User: What is the target?

Expert: It is a DinB-like domain-containing protein from Paenibacillus, possibly just one domain of it. The binder is a nanobody.

User: Where does the nanobody sit? These are the sequences, numbered sequentially along each chain.

Target: MEIELEVIQSMLVKFKSEGKWTLQAISQLSEEDITWSPNQESNSIANLVAHIRGCVHSRIETIFYDIADSRDRDKEFEYGLKMSIEEAYNMTKESFDIIIQYLEHLSFNPNLLLSQPFTNRPLLYSVK

Starting nanobody: EVQLVESGGGLVQAGGSLRLSCVASGIISPYSLLAWYRQPPGNERDWVATIFGKETEYADSVKGRFTVSRDNAKNTLYLQMNSLEPEDTATYYCWDRKNDIWGQGTLVTVSS

Backbone model:
Amino acid sequence: MEIELEVIQSMLVKFKSEGKWTLQAISQLSEEDITWSPNQESNSIANLVAHIRGCVHSRIETIFYDIADSRDRDKEFEYGLKMSIEEAYNMTKESFDIIIQYLEHLSFNPNLLLSQPFTNRPLLYSVK
Amino acid sequence: EVQLVESGGGLVQAGGSLRLSCVASGIISPYSLLAWYRQPPGNERDWVATIFGKETEYADSVKGRFTVSRDNAKNTLYLQMNSLEPEDTATYYCWDRKNDIWGQGTLVTVSS
């Protein structure tokens, strides 16, 4: 994939800030707010969090990282899906962390380490 | 805490093969970029191969001869080295980018 470094860096900045803001917003909700849905045709916050995590699993973890598919898409849209504040927070954090880490690796140039000194080793091994 | 230990190095004749292993003392993140580097005697450390997700990349000097792979269940990174040349003589190191951890190295000597 040919993506300019500037585009990747802009996406990283955006996802980091949006992730931070989203997690702060979740932390201000009650568990009732997270689970609440006005009717069976509307998604709760729990549904959205589960769905985003499922998308990240299918699009990044399974396809790119070759992690075994364990997605239960039907549960993501289950009416009345229960989710604690901690679950919503952790699941959202995982989603953003996976996206951010993926983007960071896409911009990595392994040849930049060609000039690194021997002292790159853990402290235990660098002492002489 | 997590340590990387390379093995499989040794003396081999030109044209031969070796398989290097890099075993972690703990869980290596499946999301981590893992790499092999090598340091020829008296020279700087050179990049050899990278594995990131399903994608692999190789330095031009080893492309077609070396294959990197990983087994997440065993917390192990591999380097299969075929058609070895004297220029491949080096200490080989594995690297876990996420944690910035290096192994201690394993020496590969290719005699002509």

Expert: It covers a largely helical surface. The target offers nonpolar and aromatic side chains there, including Phe64, Tyr65, Ile67, Leu106, Phe108, Pro110 and Leu113, alongside polar Glu61, Gln101 and His105. All structures and binding effects here are computed predictions, not measurements. Each step is compared with the baseline, the best design up to that point.

User: What does Leu33Asn do in CDR1?

Expert: Predicted binding is weaker. The binder's Leu33 lies against target His105 and Phe108, and its backbone hydrogen-bonds to His105. The variant has no reliable pose, but polar asparagine probably makes a poor substitute beside those rings.

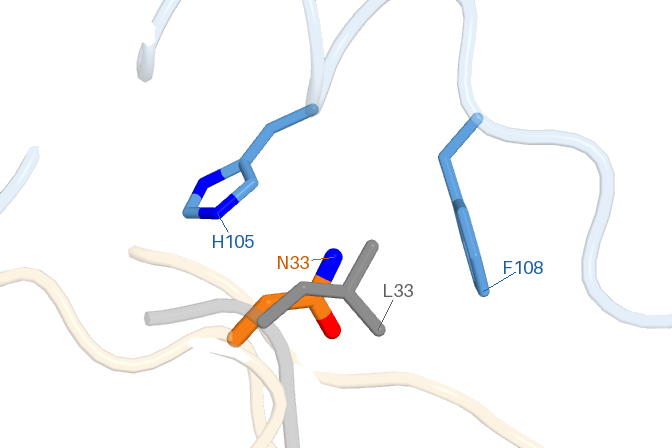
Leu33Asn near target His105 and Phe108, with the old side chain gray, the new one orange and target residues blue. In every panel, a dashed line is a polar contact in that particular model; a bond that most other predictions lack is treated as absent in the text.

User: And Thr50Gln, in CDR2?

Expert: Predicted affinity decreases. The binder's Thr50 only grazes target Pro110. Glutamine is longer and may be hard to accommodate, though the variant's placement is too uncertain to tell.

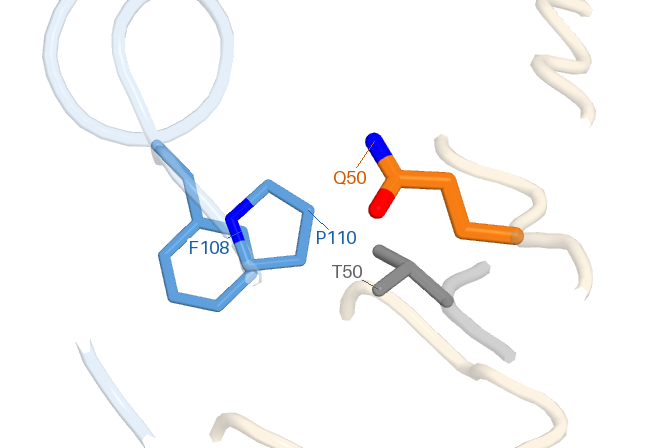
Thr50Gln beside target Phe108 and Pro110.

User: What about Gly53Ser in the same loop?

Expert: It is predicted to destabilize the complex. The binder's Gly53 makes slight contact with target Phe64 and Tyr65, and no dependable pose emerges with serine. Glycine allows backbone angles that other residues disfavor, which this loop may need.

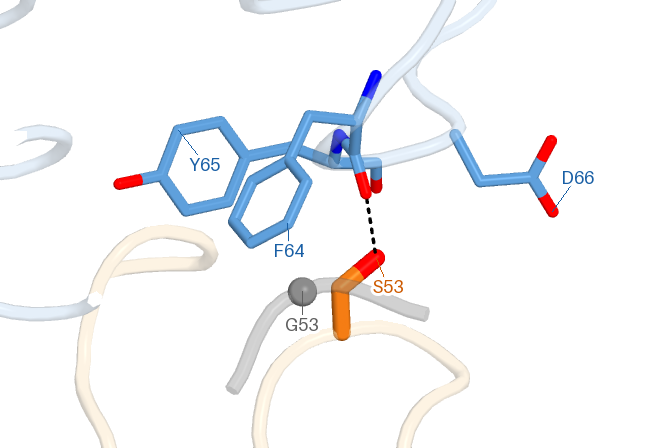
Gly53Ser near target Phe64, Tyr65 and Asp66.

User: How does Tyr31Gly fare in CDR1?

Expert: Predicted affinity is lower. The binder's Tyr31 hydrogen-bonds to target Glu61 and rests against Tyr65, Ile67, Ile98 and Gln101, while its backbone bonds to His105. The variant's pose is uncertain, but glycine cannot replace those side-chain contacts.

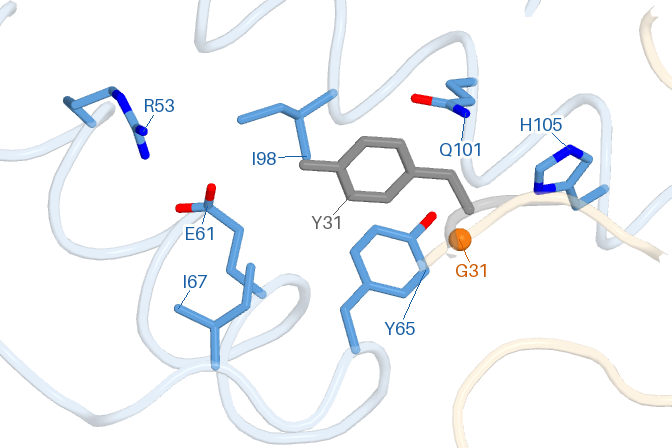
Tyr31Gly among target Glu61, Tyr65, Ile67, Ile98 and Gln101.

User: And Tyr31Arg?

Expert: Predicted binding is stronger, so Arg31 joins the baseline. It forms a salt bridge with target Glu61, still lies along Tyr65 and Ile98, and keeps the backbone bond to His105. The charge pairing seems to outweigh several losses: position 31 leaves Ile67 and Gln101, binder Phe52 leaves Tyr65, and binder Lys54 loses its salt bridge with Asp66.

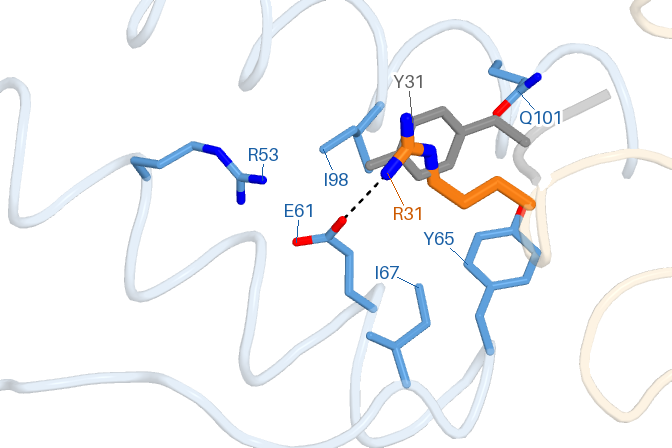
Tyr31Arg with target Glu61, Tyr65 and Ile98.

User: What happens with Arg31Leu?

Expert: Predicted affinity decreases. Leucine keeps the contacts with target Tyr65 and Ile98, and its backbone bonds to Gln101 as well as His105. The Glu61 salt bridge is gone, however, suggesting that nonpolar contact cannot make up for it.

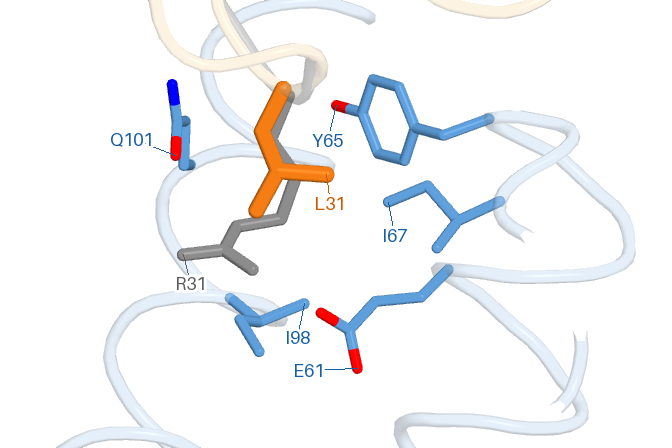
Arg31Leu near target Glu61, Tyr65, Ile98 and Gln101.

User: What about Leu33Arg?

Expert: Predicted binding is much weaker. Leucine's fit against target His105 and Phe108 gives way to a complex that cannot be modelled with confidence. Like asparagine, arginine brings a polar group to a spot that seems to prefer hydrocarbon, and it is also long and charged.

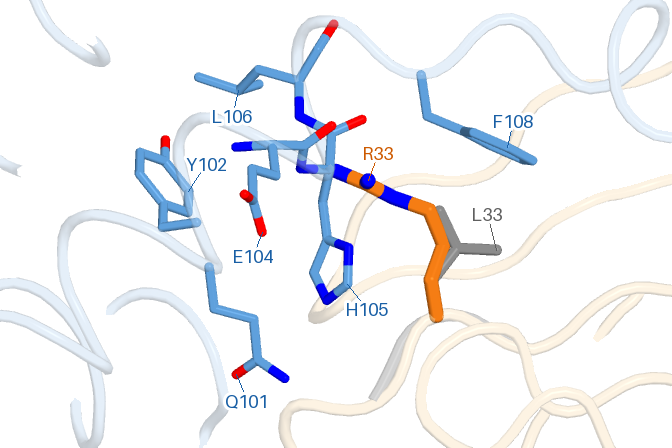
Leu33Arg laid onto the earlier design's pose, near target His105, Leu106 and Phe108.

User: What does Pro30Phe do in CDR1?

Expert: It is predicted to destabilize the complex greatly. The binder's Pro30 touches target Ile67, and the variant has no trustworthy pose. Phenylalanine may be too bulky, or the loop may depend on proline's rigid backbone.

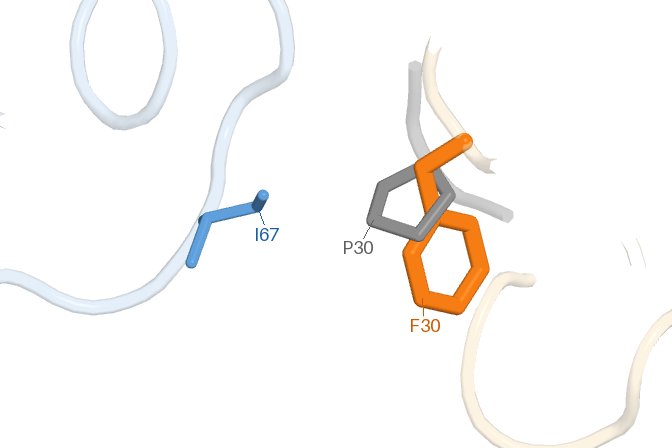
Pro30Phe next to target Ile67.

User: How does Arg31Asn compare?

Expert: Predicted affinity is far lower, and the pose is unresolved. Asparagine can hydrogen-bond, but it is uncharged and probably too short to run past target Tyr65 and Ile98 to Glu61 as arginine does.

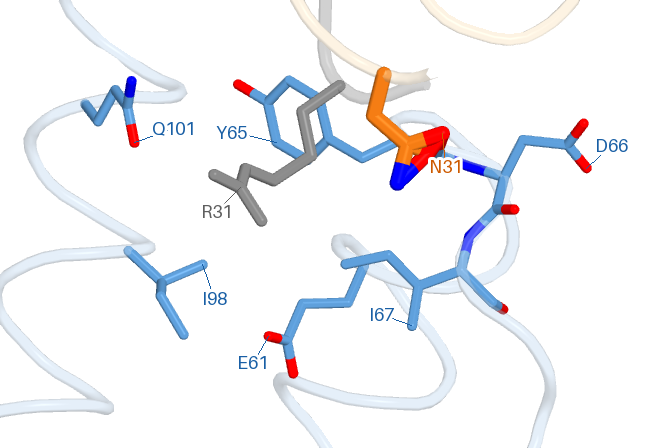
Arg31Asn amid target Glu61, Tyr65 and Ile98.

User: And Arg31Val?

Expert: Predicted affinity decreases sharply, again without a reliable pose. Valine offers target Glu61 no partner and has less reach than leucine toward Tyr65 and Ile98. The variants here suggest that position 31 benefits from both length and a tip able to engage Glu61.

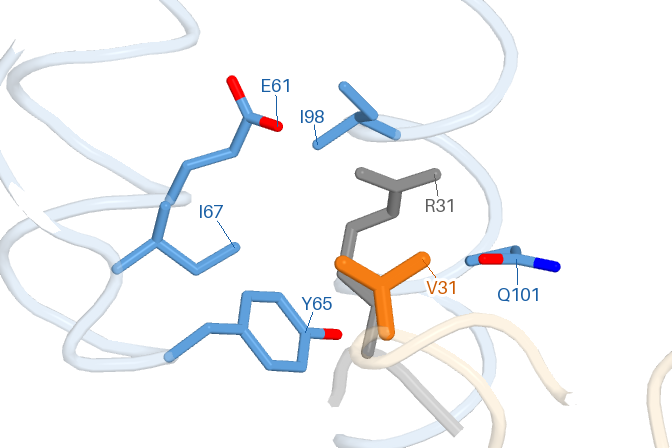
Arg31Val near target Glu61, Tyr65 and Ile98.

User: What does Arg97Glu do in CDR3?

Expert: It is predicted to stabilize the complex and is carried forward. The binder's Arg97 hydrogen-bonds to target His105 and the Glu104 backbone, and touches Phe108. Glu97 keeps only His105 of these partners, but adds a hydrogen bond to Tyr125 and one from its backbone to Arg121. Elsewhere, binder Trp102 gains contact with target Leu114, while binder Arg31 loses its backbone bond to His105. A negative charge may suit the neighborhood of Arg121, though several contacts change together.

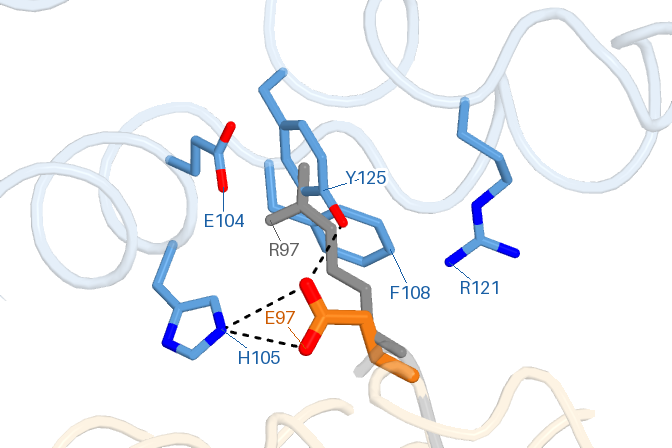
Arg97Glu with target Glu104, His105, Phe108, Arg121 and Tyr125.

User: What about Ile28Leu in CDR1?

Expert: Predicted binding is weaker. Neither residue makes steady contact with the target, although binder Trp102 loses its contact with target Leu114. Any effect is presumably indirect, and the contacts do not explain it well.

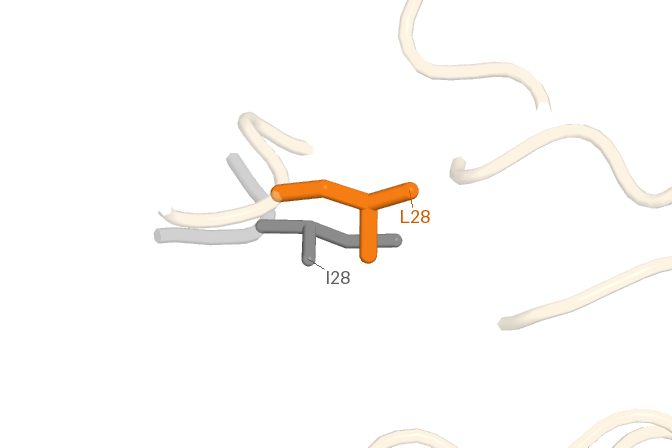
Ile28Leu, with no target residue close enough to be drawn.

User: And Glu55Arg, in CDR2?

Expert: Predicted affinity is higher, and Arg55 enters the baseline. Glutamate touches only target Phe64, whereas arginine also reaches Leu106. No salt bridge appears, so the longer side chain's extra coverage is a plausible cause. Binder Arg31 also picks up target Ile67, while binder Glu97 loses its backbone bond to Arg121 and binder Trp102 leaves Leu114.

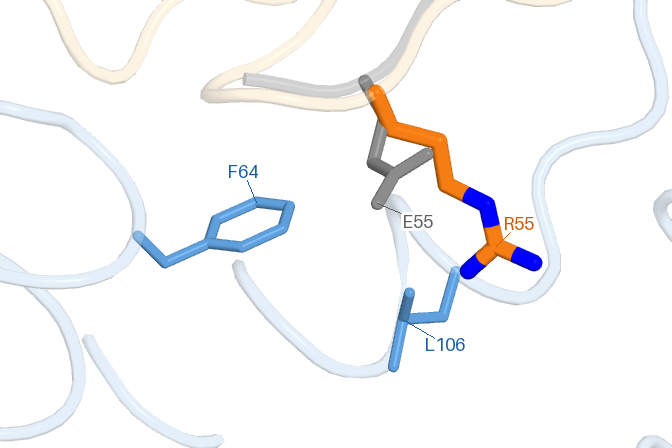
Glu55Arg beside target Phe64 and Leu106.

User: How does Gly53Asn fare?

Expert: Predicted binding is far weaker. Asparagine does add contacts, leaning on target Tyr65 and hydrogen-bonding to its backbone, and binder Lys54 meets Asp66. But binder Arg31, Arg45 and Phe52 lose target Ile67, Leu114 and Leu106, respectively. A local gain apparently comes at the expense of the wider fit.

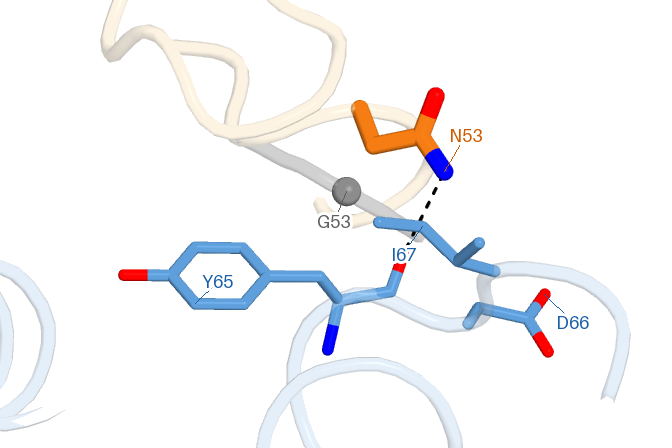
Gly53Asn near target Tyr65, Asp66 and Ile67, with the old binder laid onto the new pose.

User: What happens with Leu33Val?

Expert: Predicted affinity is lower. Valine still touches target His105 and Phe108, and binder Thr50 and Lys54 gain contacts with Phe108 and Ile63, respectively. However, binder Glu97 loses its hydrogen bond to His105. Being nonpolar seems insufficient here, and leucine's length and shape probably matter too.

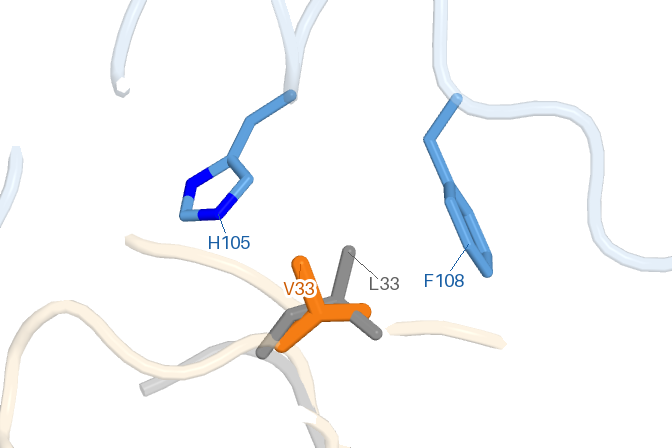
Leu33Val by target His105 and Phe108.

User: What does Phe52Trp do in CDR2?

Expert: Predicted affinity is essentially unchanged, so the baseline keeps phenylalanine. Both rings contact target His105 and Leu106, but tryptophan trades Phe64 for the target's Tyr65 and Tyr102. Binder Arg31 gains a backbone bond to Gln101 and binder Lys54 touches Asp66, while binder Arg55 loses Leu106. The gains and losses appear to cancel.

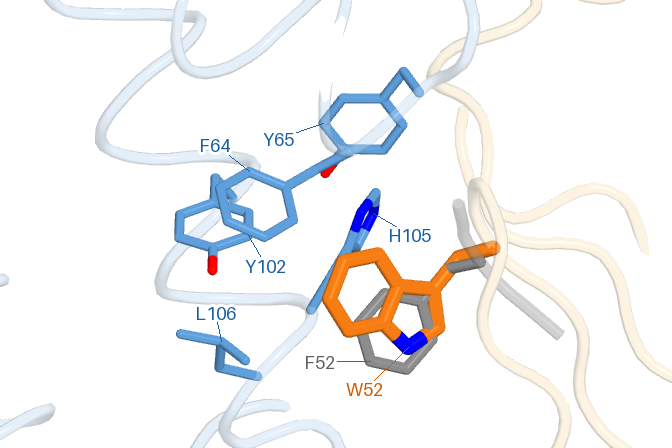
Phe52Trp among target Phe64, Tyr65, Tyr102, His105 and Leu106.

User: And Gly53His?

Expert: It is predicted to destabilize the complex severely, and no credible pose is found. Glycine only brushes target Phe64 and Tyr65, yet serine, asparagine and histidine all fare worse. That points to limited room, a need for glycine's backbone freedom, or both.

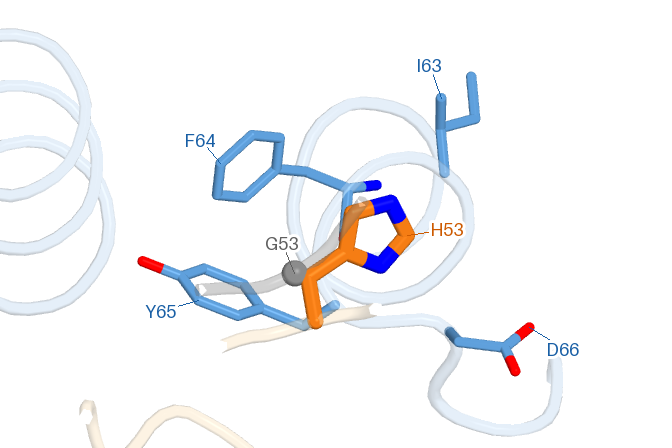
Gly53His near target Ile63, Phe64, Tyr65 and Asp66.

User: What about Thr50Trp?

Expert: Predicted binding is much weaker. Tryptophan presses against target Phe108 and Pro110, which threonine only skims, and the pose shifts. Binder Tyr37 loses both its hydrogen bond to the Pro110 backbone and its Leu114 contact, and binder Arg31 leaves Ile67. New contacts with target Gln101, Asp66 and Val127 do not compensate. Taken with glutamine, this suggests that larger residues at position 50 disturb the fit.

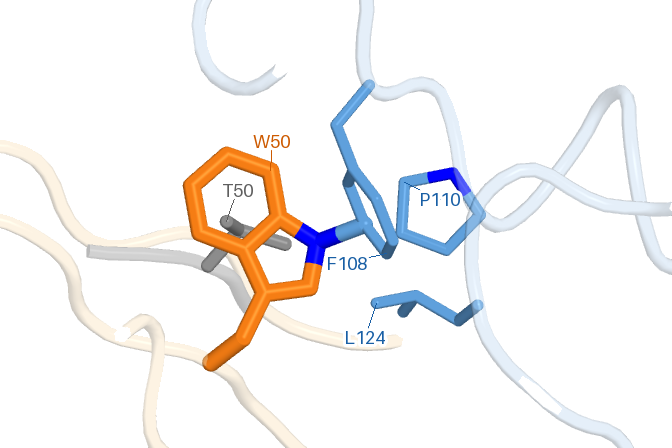
Thr50Trp with target Phe108, Pro110 and Leu124.

User: Which design is best overall?

Expert: The one carrying Tyr31Arg + Glu55Arg + Arg97Glu. Its predicted affinity is far higher than the starting nanobody's, and its interface is modelled with confidence.

Final nanobody: EVQLVESGGGLVQAGGSLRLSCVASGIISPRSLLAWYRQPPGNERDWVATIFGKRTEYADSVKGRFTVSRDNAKNTLYLQMNSLEPEDTATYYCWDEKNDIWGQGTLVTVSS

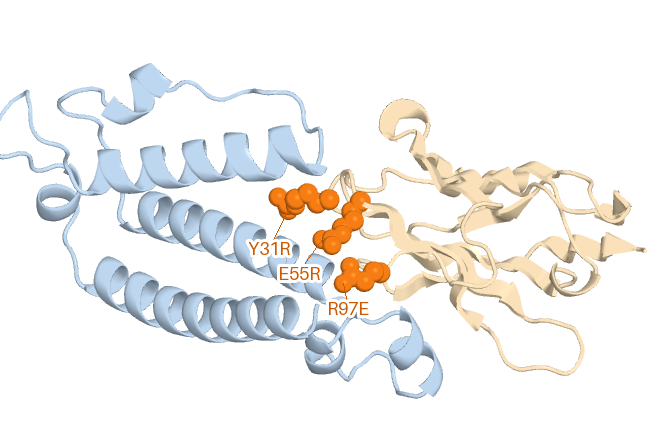
The whole final complex, with the target pale blue, the binder pale orange and side chains that differ from the start as orange spheres.

User: So what does this target want from a binder?

Expert: The predictions favor a long, positive side chain at binder position 31, pairing with target Glu61 while lying along Tyr65, Ile67 and Ile98. They favor leucine at 33 against His105 and Phe108, and glutamate over arginine at 97, hydrogen-bonded to His105. In CDR2, either phenylalanine or tryptophan serves at 52 beside His105 and Leu106, and arginine at 55 spans Phe64 and Leu106.

Other binder residues support the modelled interface but are untested. Lys54 bonds to the backbone of target Ile63 and Phe64. Tyr37, Arg45, Trp47, Trp95 and Trp102 together cover the target's nonpolar patch of Phe108, Pro110, Leu113, Leu114 and Phe118.

The predictions argue against short or purely nonpolar residues at 31, polar or smaller ones at 33, larger ones at 50, and replacing Gly53. Binder Pro30 and Ile28 are also better kept, though each judgment rests on a single edit. Above all, they disfavor adding a local contact when it disrupts the fit elsewhere.